User: The target is the ribonuclease P protein component from Parvularcula, or possibly one domain of it. This protein partners the RNA of the enzyme that trims tRNA precursors. The binder is a 65-residue minibinder.

Target sequence: MALARLRRRSDFLALRHGKRASRRAFLLQALPNGTDEVRIGFTVTKKLGNAVMRNRIKRRLRAAAAAVFPEHAAPGHDYNLLARPHAATLSFPALLDDLRSALVEAGGSIPPR

Starting binder sequence: DDDEEYNGLTPEEDEAVSAAVDAMKGDPEGRERFLRYMSTMSPETFDYFSQFAIALYEAYEEEQQ

The predicted pose of the binder on its target:
Amino acid sequence: MALARLRRRSDFLALRHGKRASRRAFLLQALPNGTDEVRIGFTVTKKLGNAVMRNRIKRRLRAAAAAVFPEHAAPGHDYNLLARPHAATLSFPALLDDLRSALVEAGGSIPPR
Amino acid sequence: DDDEEYNGLTPEEDEAVSAAVDAMKGDPEGRERFLRYMSTMSPETFDYFSQFAIALYEAYEEEQQ
Repeated sequence: MALARLRRRSDFLALRHGKRASRRAFLLQALPNGTDEVRIGFTVTKKLGNAVMRNRIKRRLRAAAAAVFPEHAAPGHDYNLLARPHAATLSFPALLDDLRSALVEAGGSIPPR
Repeated sequence: DDDEEYNGLTPEEDEAVSAAVDAMKGDPEGRERFLRYMSTMSPETFDYFSQFAIALYEAYEEEQQ
């Protein structure tokens, strides 16, 4: 399974039709893409802060995805993480836990009962 | 090239998200900016953009506690 980046606006637009899971630090969107790849995008809007803050948020979300997606993302799915304000300050262990549970909610893993 | 820095929003859409959040918080200037952006949006763009604005607004609501 390869982990790649979403690059095209049309791929981001398609995610509006997918599953969603909201957490303190992000909204996760997920949609099957008809390939073998897992692709991920990161949306960090200017509303969240200045360039230093937005770069911090991007780095934290990318690190969390790198740690969690290889084991928990569903093959052949596109994902996007829309950053929310807590993305800058939530502890990294909590960010990882939230991402893992969000992937379960959006169909990335089957939760135990 | 295409995989550098693209975040899923055009610069205009990013501004529209900010305006929408401000409008939902009751800012009259935010409302005016948002209405201007809306006048040029396709229905597909509006649907896409509104998910992001709502997610950010919900975070604002949580801060009101």

What does the site look like?

Expert: It is strongly basic. Target arginines R7, R8, R9, R16, R20, R62 and R84 and lysines K46, K47 and K58 surround more hydrophobic spots at F12, L13, L27, F42, L48 and L82. The binder covers them with its N-terminal loop, helix 1 and helix 3. Nothing here was measured: the structures are modelled, and every effect on binding is read from how a structure prediction model scores the interface. Whether any version really binds is unknown.

User: Take a double mutant first: D to A at position 3, in the N-terminal loop, and D to E at position 22, in helix 1. How does it fare?

Expert: It is much less likely to bind, by the model, so the starting design remains the running best. There, D3 has no steady target contact, while D22 forms a salt bridge with target K47. For the mutant, the model settles on no trustworthy placement, so no new contacts can be read. E keeps the charge at 22, and the contacts don't explain so large a drop.

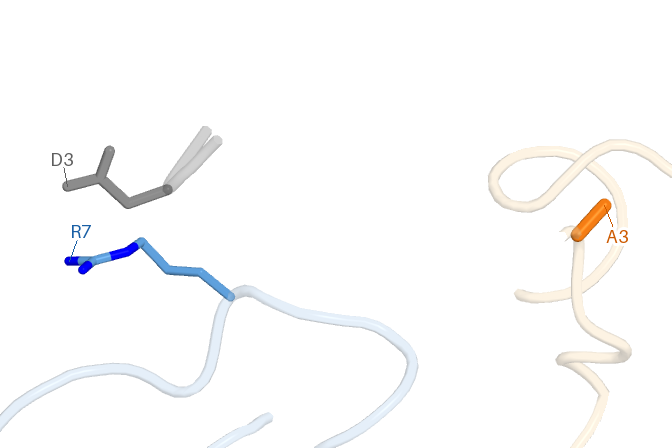
D to A at position 3 beside target R7, with the old side chain in gray, the new one in orange and the target residue in blue. The close-ups each come from a single predicted structure, whose polar contacts are dashed; the text counts only contacts that most of the models share.

User: Now four mutations together: E to Q at position 13 in helix 1, then T to E at 45, Y to G at 48 and Q to S at 51, all in helix 3.

Expert: Predicted affinity decreases sharply, and the running best stands. In it, E13 pairs with target R9, T45 hydrogen-bonds to R9, and Y48 covers F12 and L13. The Q51 side chain hydrogen-bonds to Q29 and to the backbone of R16, and lies against R16 and R20. None of this survives in a reliable pose. G and S are much smaller than Y and Q, which probably costs coverage, but the four effects can't be separated.

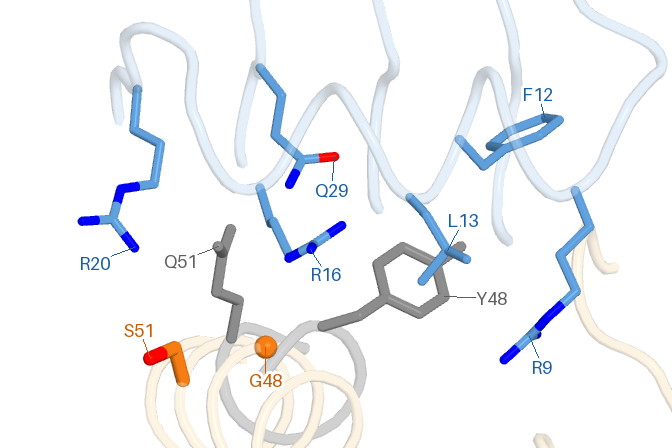
Q to S at position 51 and Y to G at position 48, shown with target R9, F12, L13, R16, R20 and Q29.

User: What about E to A at position 5 in the loop, with D to L at position 14 in helix 1?

Expert: This pair is predicted to be very harmful, and neither mutation is kept. E5 has no steady contact in the running best. D14 sits against target T45 and K46, and its side chain hydrogen-bonds to the backbone of K46. The mutant has no dependable pose. An L side chain cannot make that hydrogen bond, a likely part of the loss, though E5A came along with it.

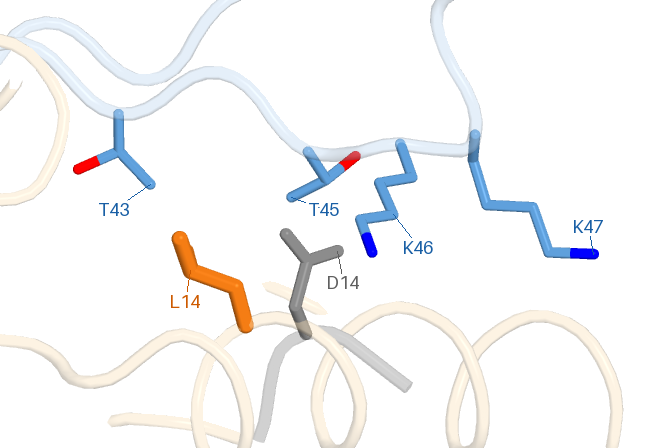
D to L at position 14, near target T43, T45, K46 and K47.

User: And N to D at position 7 in the loop, V to M at 17 and S to D at 18, the last two in helix 1?

Expert: The model predicts a large loss, so the running best is unchanged. N7 holds target T43 through its backbone and the backbone of V44 through its side chain. V17 only brushes T45, and S18 rests on K47. The mutant's placement is too uncertain to show what replaces these contacts. An extra acid near K47 might have been expected to suit it, so the contacts leave this result unexplained.

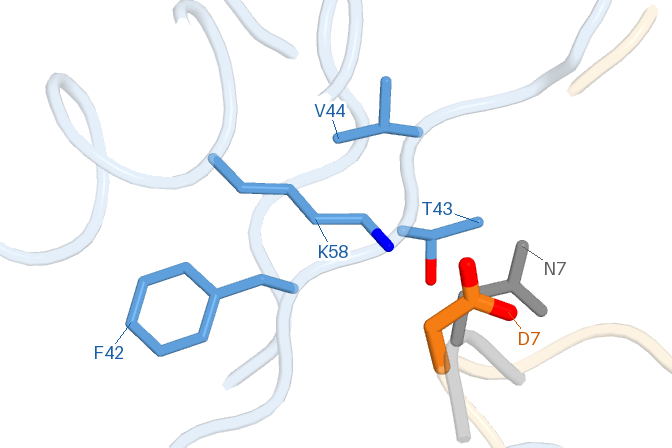
N to D at position 7, with target F42, T43, V44 and K58.

User: Suppose the loop takes D to Q at position 3 and L to Q at position 9.

Expert: That mutant is predicted to bind far worse, and the running best carries on. D3 still has no steady partner to lose, whereas L9 packs against target T43. Again the model gives no pose to rely on. Swapping a hydrophobic side chain for a polar one at position 9 may weaken that packing, but the pair doesn't isolate it.

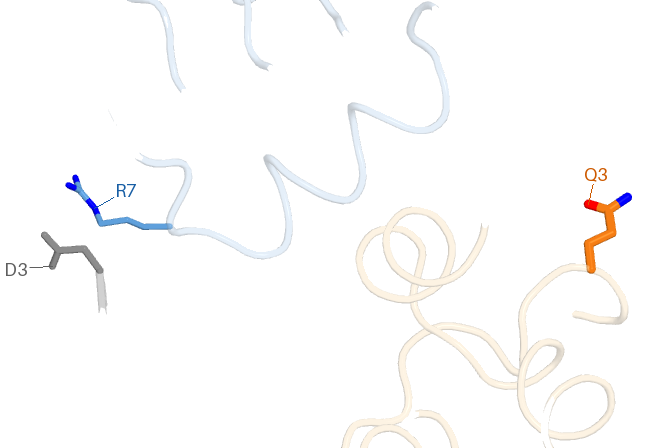
D to Q at position 3, next to target R7.

User: Another set of four: D to N at position 2 and L to F at 9 in the loop, D to E at 14 in helix 1, and D to E at 47 in helix 3.

Expert: It is less likely to bind, by the model, and the running best holds. D2 touches nothing steady there, L9 packs on target T43, D14 holds the backbone of K46, and D47 forms a salt bridge with R16. No clear pose emerges for the mutant. Both D to E changes keep the charge but lengthen the side chain, and F is bulkier than L; a poorer fit is plausible, though unproven.

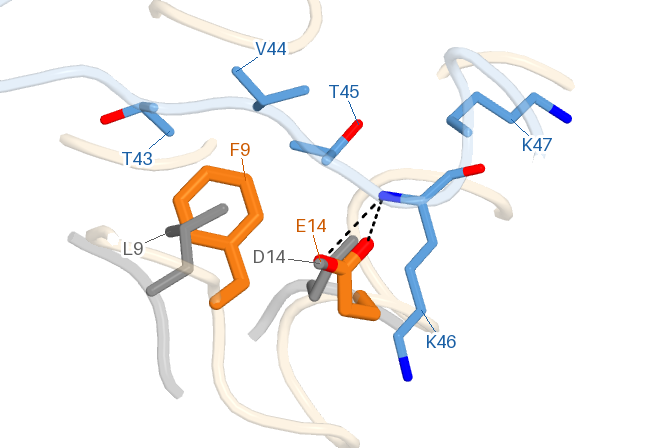
D to E at position 14 and L to F at position 9, around target T43, V44, T45, K46 and K47.

User: How about D to E at position 2 in the loop with E to Q at position 58 in helix 3?

Expert: The pair is predicted to be harmless, with affinity about the same, and it isn't adopted. E2 now just reaches target R62, where D2 had no steady contact. Q58 grazes R84 much as E58 did, and Q51 gains a hydrogen bond to R20. With only marginal contact at either mutated position, little change seems reasonable.

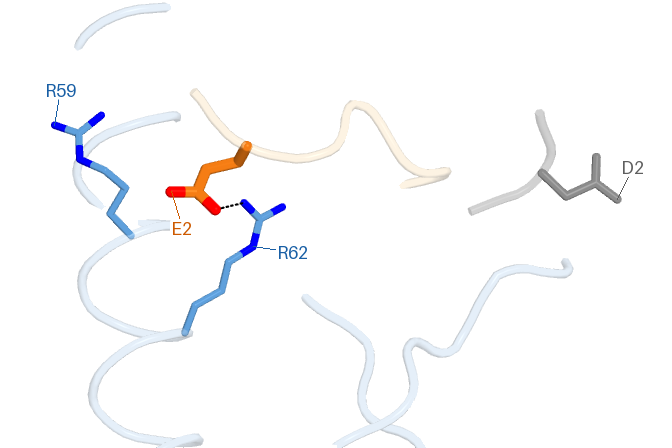
D to E at position 2, facing target R59 and R62.

User: Next, N to H at position 7 in the loop and D to N at position 22 in helix 1.

Expert: A predicted loss, so the running best stays. The old N7 bonds to target T43 and V44 give way to a backbone-to-backbone hydrogen bond between H7 and F42. N22 still hydrogen-bonds to K47 but, being neutral, cannot keep D22's salt bridge, which may contribute. Nearby, Y6 also loses its packing on R9 and F12.

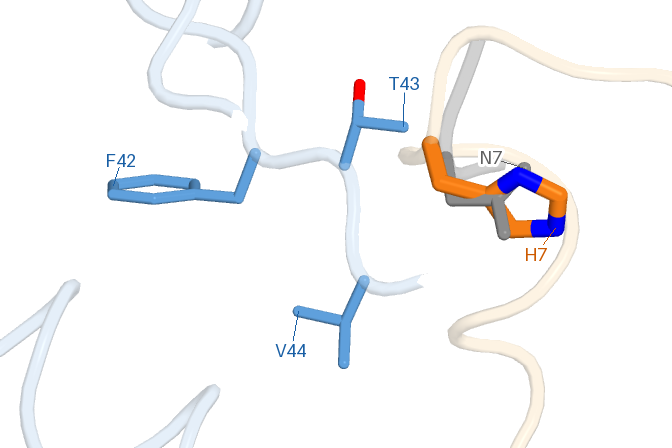
N to H at position 7, beside target F42, T43 and V44.

User: Consider E to Y at position 13 and D to H at 14 in helix 1, plus E to R at 44 in helix 3.

Expert: This triple mutant is predicted to bind much worse and is dropped. In the running best, E13 pairs with target R9, D14 holds the backbone of K46, and E44 packs on R16. The mutant has no convincing pose. R at 44 would place positive charge close to R16, and Y at 13 has no negative charge to offer R9; both probably hurt, in unknown proportion.

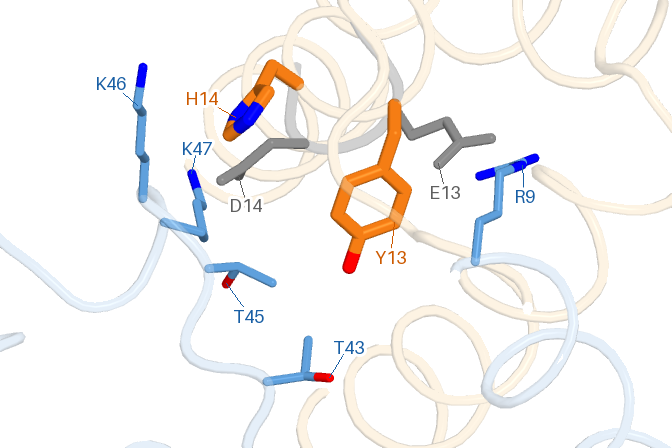
D to H at position 14 and E to Y at position 13, near target R9, T43, T45, K46 and K47.

User: Now Y to E at position 6 in the loop, E to D at 13 in helix 1, and F to Y at 52 with A to G at 59 in helix 3.

Expert: Predicted affinity increases, and all four mutations enter the running best. E6 moves from target R8, R9 and F12 to R7, while D13 keeps the salt bridge with R9. F52 packed on Q29, T43 and L82; Y52 packs on T43, T45, L82 and A83, and its side chain hydrogen-bonds to the backbone of T43, T45 and A83. G59 merely skims R84, P85 and H86, where A59 packed on the first two. Y keeps an aromatic ring and adds a hydroxyl, a plausible help, but the gain belongs to the set.

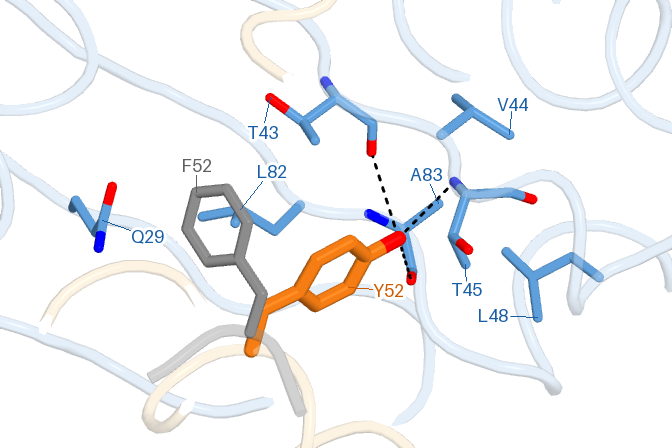
F to Y at position 52, with target Q29, T43, V44, T45, L48, L82 and A83.

User: On that design, what do E to Y at position 5 in the loop and D to E at position 47 in helix 3 do?

Expert: They are predicted to be helpful together, and both are carried forward. E5 had a salt bridge with target R62; Y5 instead packs on R9 and shares a backbone-to-backbone hydrogen bond with R7. E47 keeps D47's packing and salt bridge with R16. N7 gains a hydrogen bond to the backbone of V44, while E44 loses its salt bridge with R16. Y's aromatic ring against R9 may compensate for the lost charge pair at position 5.

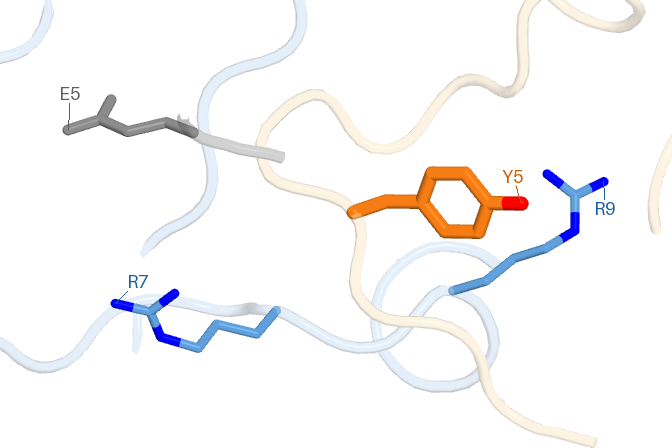
E to Y at position 5, by target R7 and R9.

User: Then three aromatic positions: Y to F at 5 in the loop, and Y to Q at 52 and Y to W at 60 in helix 3.

Expert: The model makes this one much less likely to bind, and the running best is kept. F5 retains Y5's contacts with target R7 and R9. W60 still packs on K47 and P85 and adds L48, but loses the hydrogen bond to the backbone of K47. The biggest change is at 52, where Q touches only L82. Losing the aromatic ring there is a likely factor, though not an isolated one.

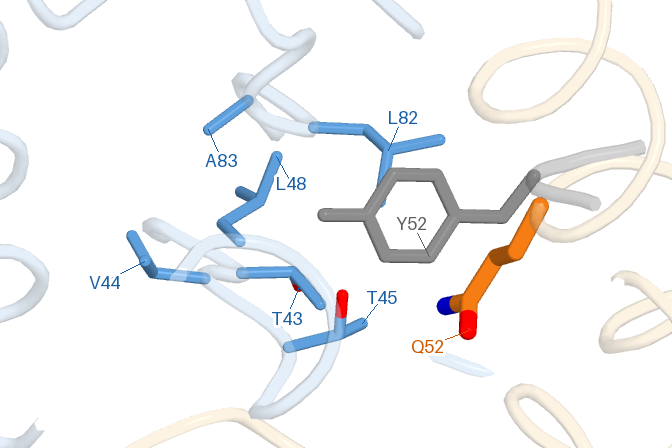
Y to Q at position 52, among target T43, V44, T45, L48, L82 and A83.

User: Try D to E at position 3 in the loop, with Y to M at 48 and Y to F at 60 in helix 3.

Expert: A predicted gain, so E3, M48 and F60 join the running best. E3 keeps the backbone-to-backbone hydrogen bond that D3 now had with target R9. M48 packs on L13 alone, giving up F12, R16 and a hydrogen bond to N80. F60 still packs on K47 and P85 without the hydrogen bond to K47. Contacts are lost overall, including some from N7, L9 and T10, so they don't explain the improvement.

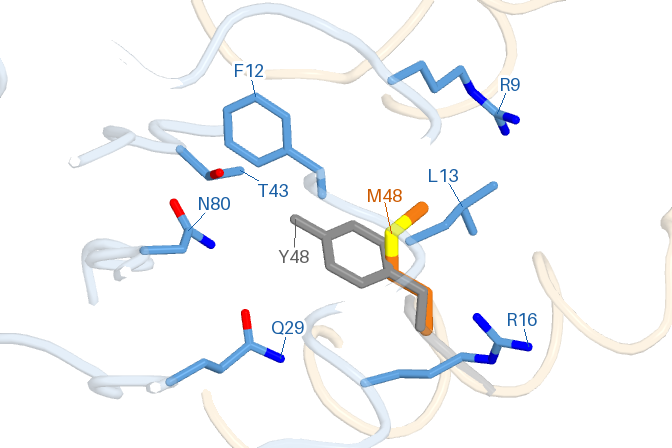
Y to M at position 48, with target R9, F12, L13, R16, Q29, T43 and N80.

User: And D to T at position 14 in helix 1 with E to R at position 58 in helix 3?

Expert: Predicted to be strongly harmful; neither is retained. D14 still holds the backbone of target K46 and packs on T45 and K46, while E58 only skims R84. The mutant's pose can't be trusted. R at 58 would bring like charge towards R84, one probable cost, and T at 14 removes a negative charge from a basic region.

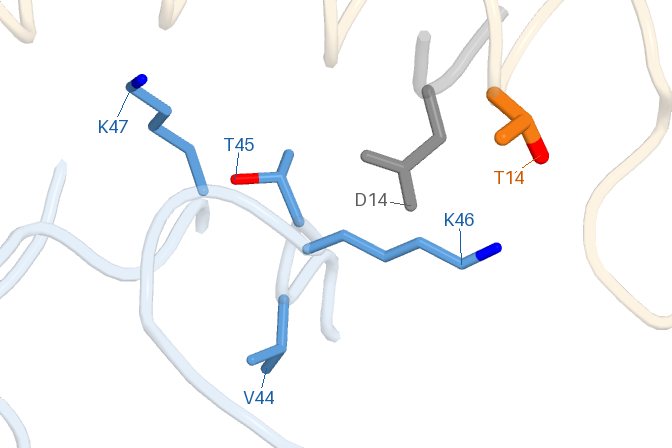
D to T at position 14, close to target V44, T45, K46 and K47.

User: What follows from D to P at position 13 in helix 1, with E to D at 44 and E to R at 63 in helix 3?

Expert: A large predicted loss, leaving the running best as it was. D13 forms the salt bridge with target R9, E44 packs on R16, and E63 packs on P85. The model offers no firm pose after the change. P has no charge with which to pair with R9, which probably matters, but the shares of the other two mutations are unknown.

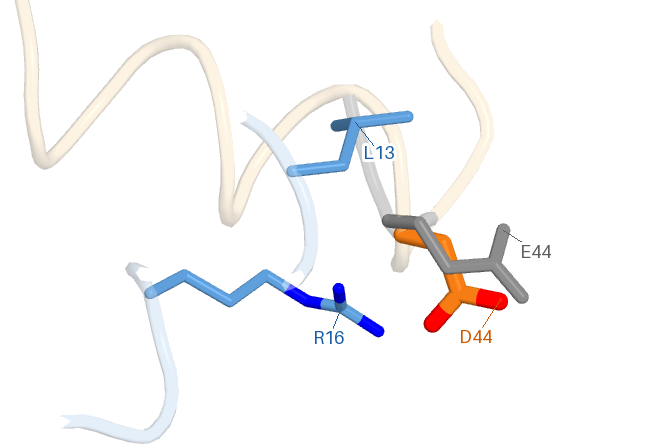
E to D at position 44, near target L13 and R16.

User: Four more: E to R at position 3 and E to L at 6 in the loop, D to E at 14 in helix 1, and Y to I at 52 in helix 3.

Expert: This mutant is predicted to bind far worse, and none of it is kept. In the running best, E6 pairs with target K58 and R62, E3 bonds to R9 through its backbone, and D14 holds the backbone of K46. Y52 packs on T43 and L82 and hydrogen-bonds to N80. No credible pose replaces them. L cannot form E6's salt bridges, so lost charge pairing is a reasonable partial explanation.

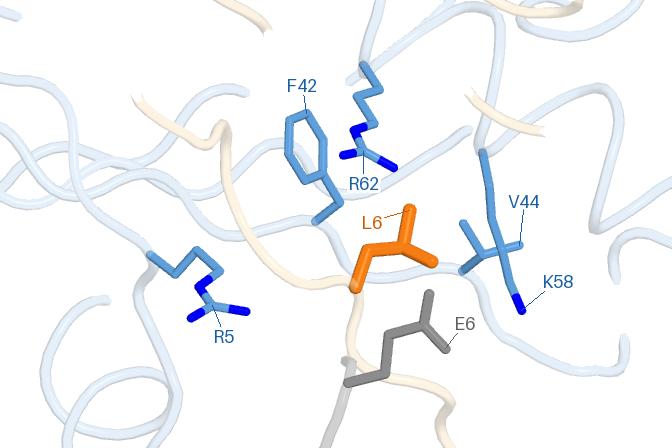
E to L at position 6, with target R5, F42, V44, K58 and R62.

User: How does D to K at position 13 in helix 1 do, alongside E to T at 47 and F to Y at 60 in helix 3?

Expert: Predicted affinity drops heavily, and the running best remains. D13 and E47 form salt bridges with target R9 and R16, and F60 packs on K47 and P85. The mutant has no pose worth interpreting. K would face R9 with like charge, and T would leave R16 without its partner. Those are likely costs, while the part played by F to Y stays open.

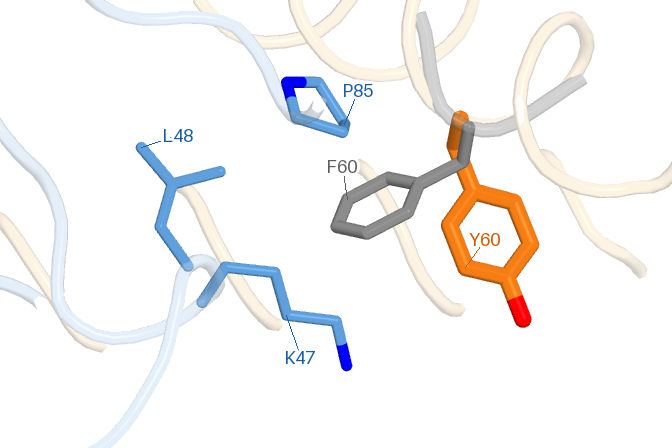
F to Y at position 60, against target K47, L48 and P85.

User: Back to the loop, with D to A at position 2 and G to V at 8, plus V to M at 21 in helix 1.

Expert: The model predicts much weaker binding, so the running best is untouched. D2 has by now gained a salt bridge with target R8 and hydrogen bonds to S10; A2 keeps nothing steady. V8 packs on F12, which G8 only skimmed, and M21 stays on K47. Elsewhere the loop loses E4's packing on R7 and the backbone hydrogen bonds from Y5 to R7 and N7 to T43. A has no charge to hold R8, a probable contributor.

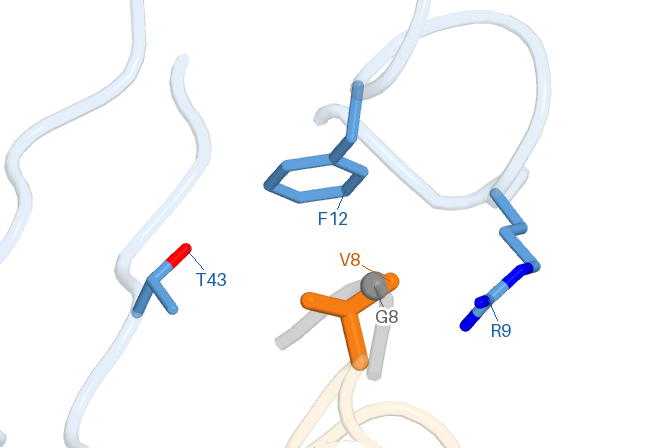
G to V at position 8, beside target R9, F12 and T43.

User: Now E to D at position 15 in helix 1 and T to E at position 45 in helix 3.

Expert: The pair is predicted to bind better, and both mutations are carried forward. Position 15 has no steady target contact before or after. At 45, T's hydrogen bond to target R9 becomes a salt bridge plus packing, while L56 loses its contact with T45. The added negative charge facing R9 probably helps. The same T to E mutation was in the early losing set of four, so its value may depend on what accompanies it.

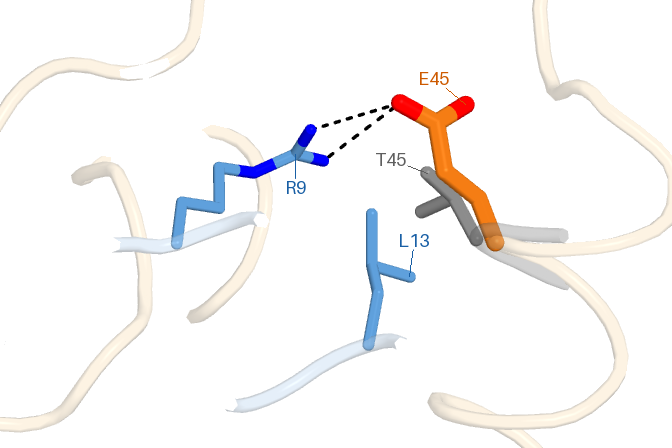
T to E at position 45, next to target R9 and L13.

User: That completes the series. Which design comes out on top?

Expert: The one carrying that last pair. It is predicted to bind far better than the starting design, with a confident modelled interface.

Final binder sequence: DDEEYENGLTPEDDDAVSAAVDAMKGDPEGRERFLRYMSTMSPEEFEMFSQYAIALYEGFEEEQQ

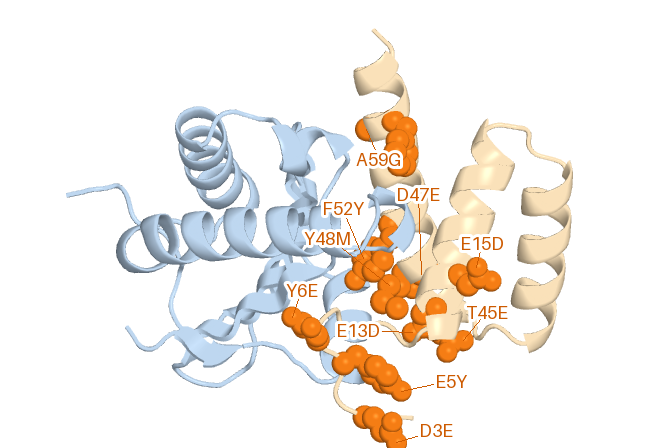
The whole final complex, with the target in pale blue, the binder in pale orange and the side chains that differ from the start as orange spheres.

User: So what does this target want from a binder?

Expert: Above all, the predictions favor acids placed opposite its basic residues. In the final design, D13 and E45 pair with target R9, E47 with R16, D22 with K47, E6 with K58 and R62, and E62 with R84. At 13, D was in a winning set, while Q, Y, K and P all appeared in losing ones.

Placement matters as well as charge. D14 holds the backbone of K46, and every set that replaced it, even with E, lost. Adding D at 7 or 18 came with a loss too. N7 and L9 are best left alone on present evidence, as is Q51, which reaches Q29 and R16.

The more hydrophobic spots favor Y at 52, over L82 and T43, and F at 60, over K47 and P85. M at 48, on L13, is tolerated. In the loop, Y5 and E3 add backbone hydrogen bonds to R7 and R9.

What to avoid is positive charge facing this surface: R at 3, 44, 58 or 63 and K at 13 occurred only in losing sets. Shaving Q51 or Y48 down to a tiny side chain also looks risky. Since the mutations were always tried in groups, these are computed tendencies, not proven effects of single residues.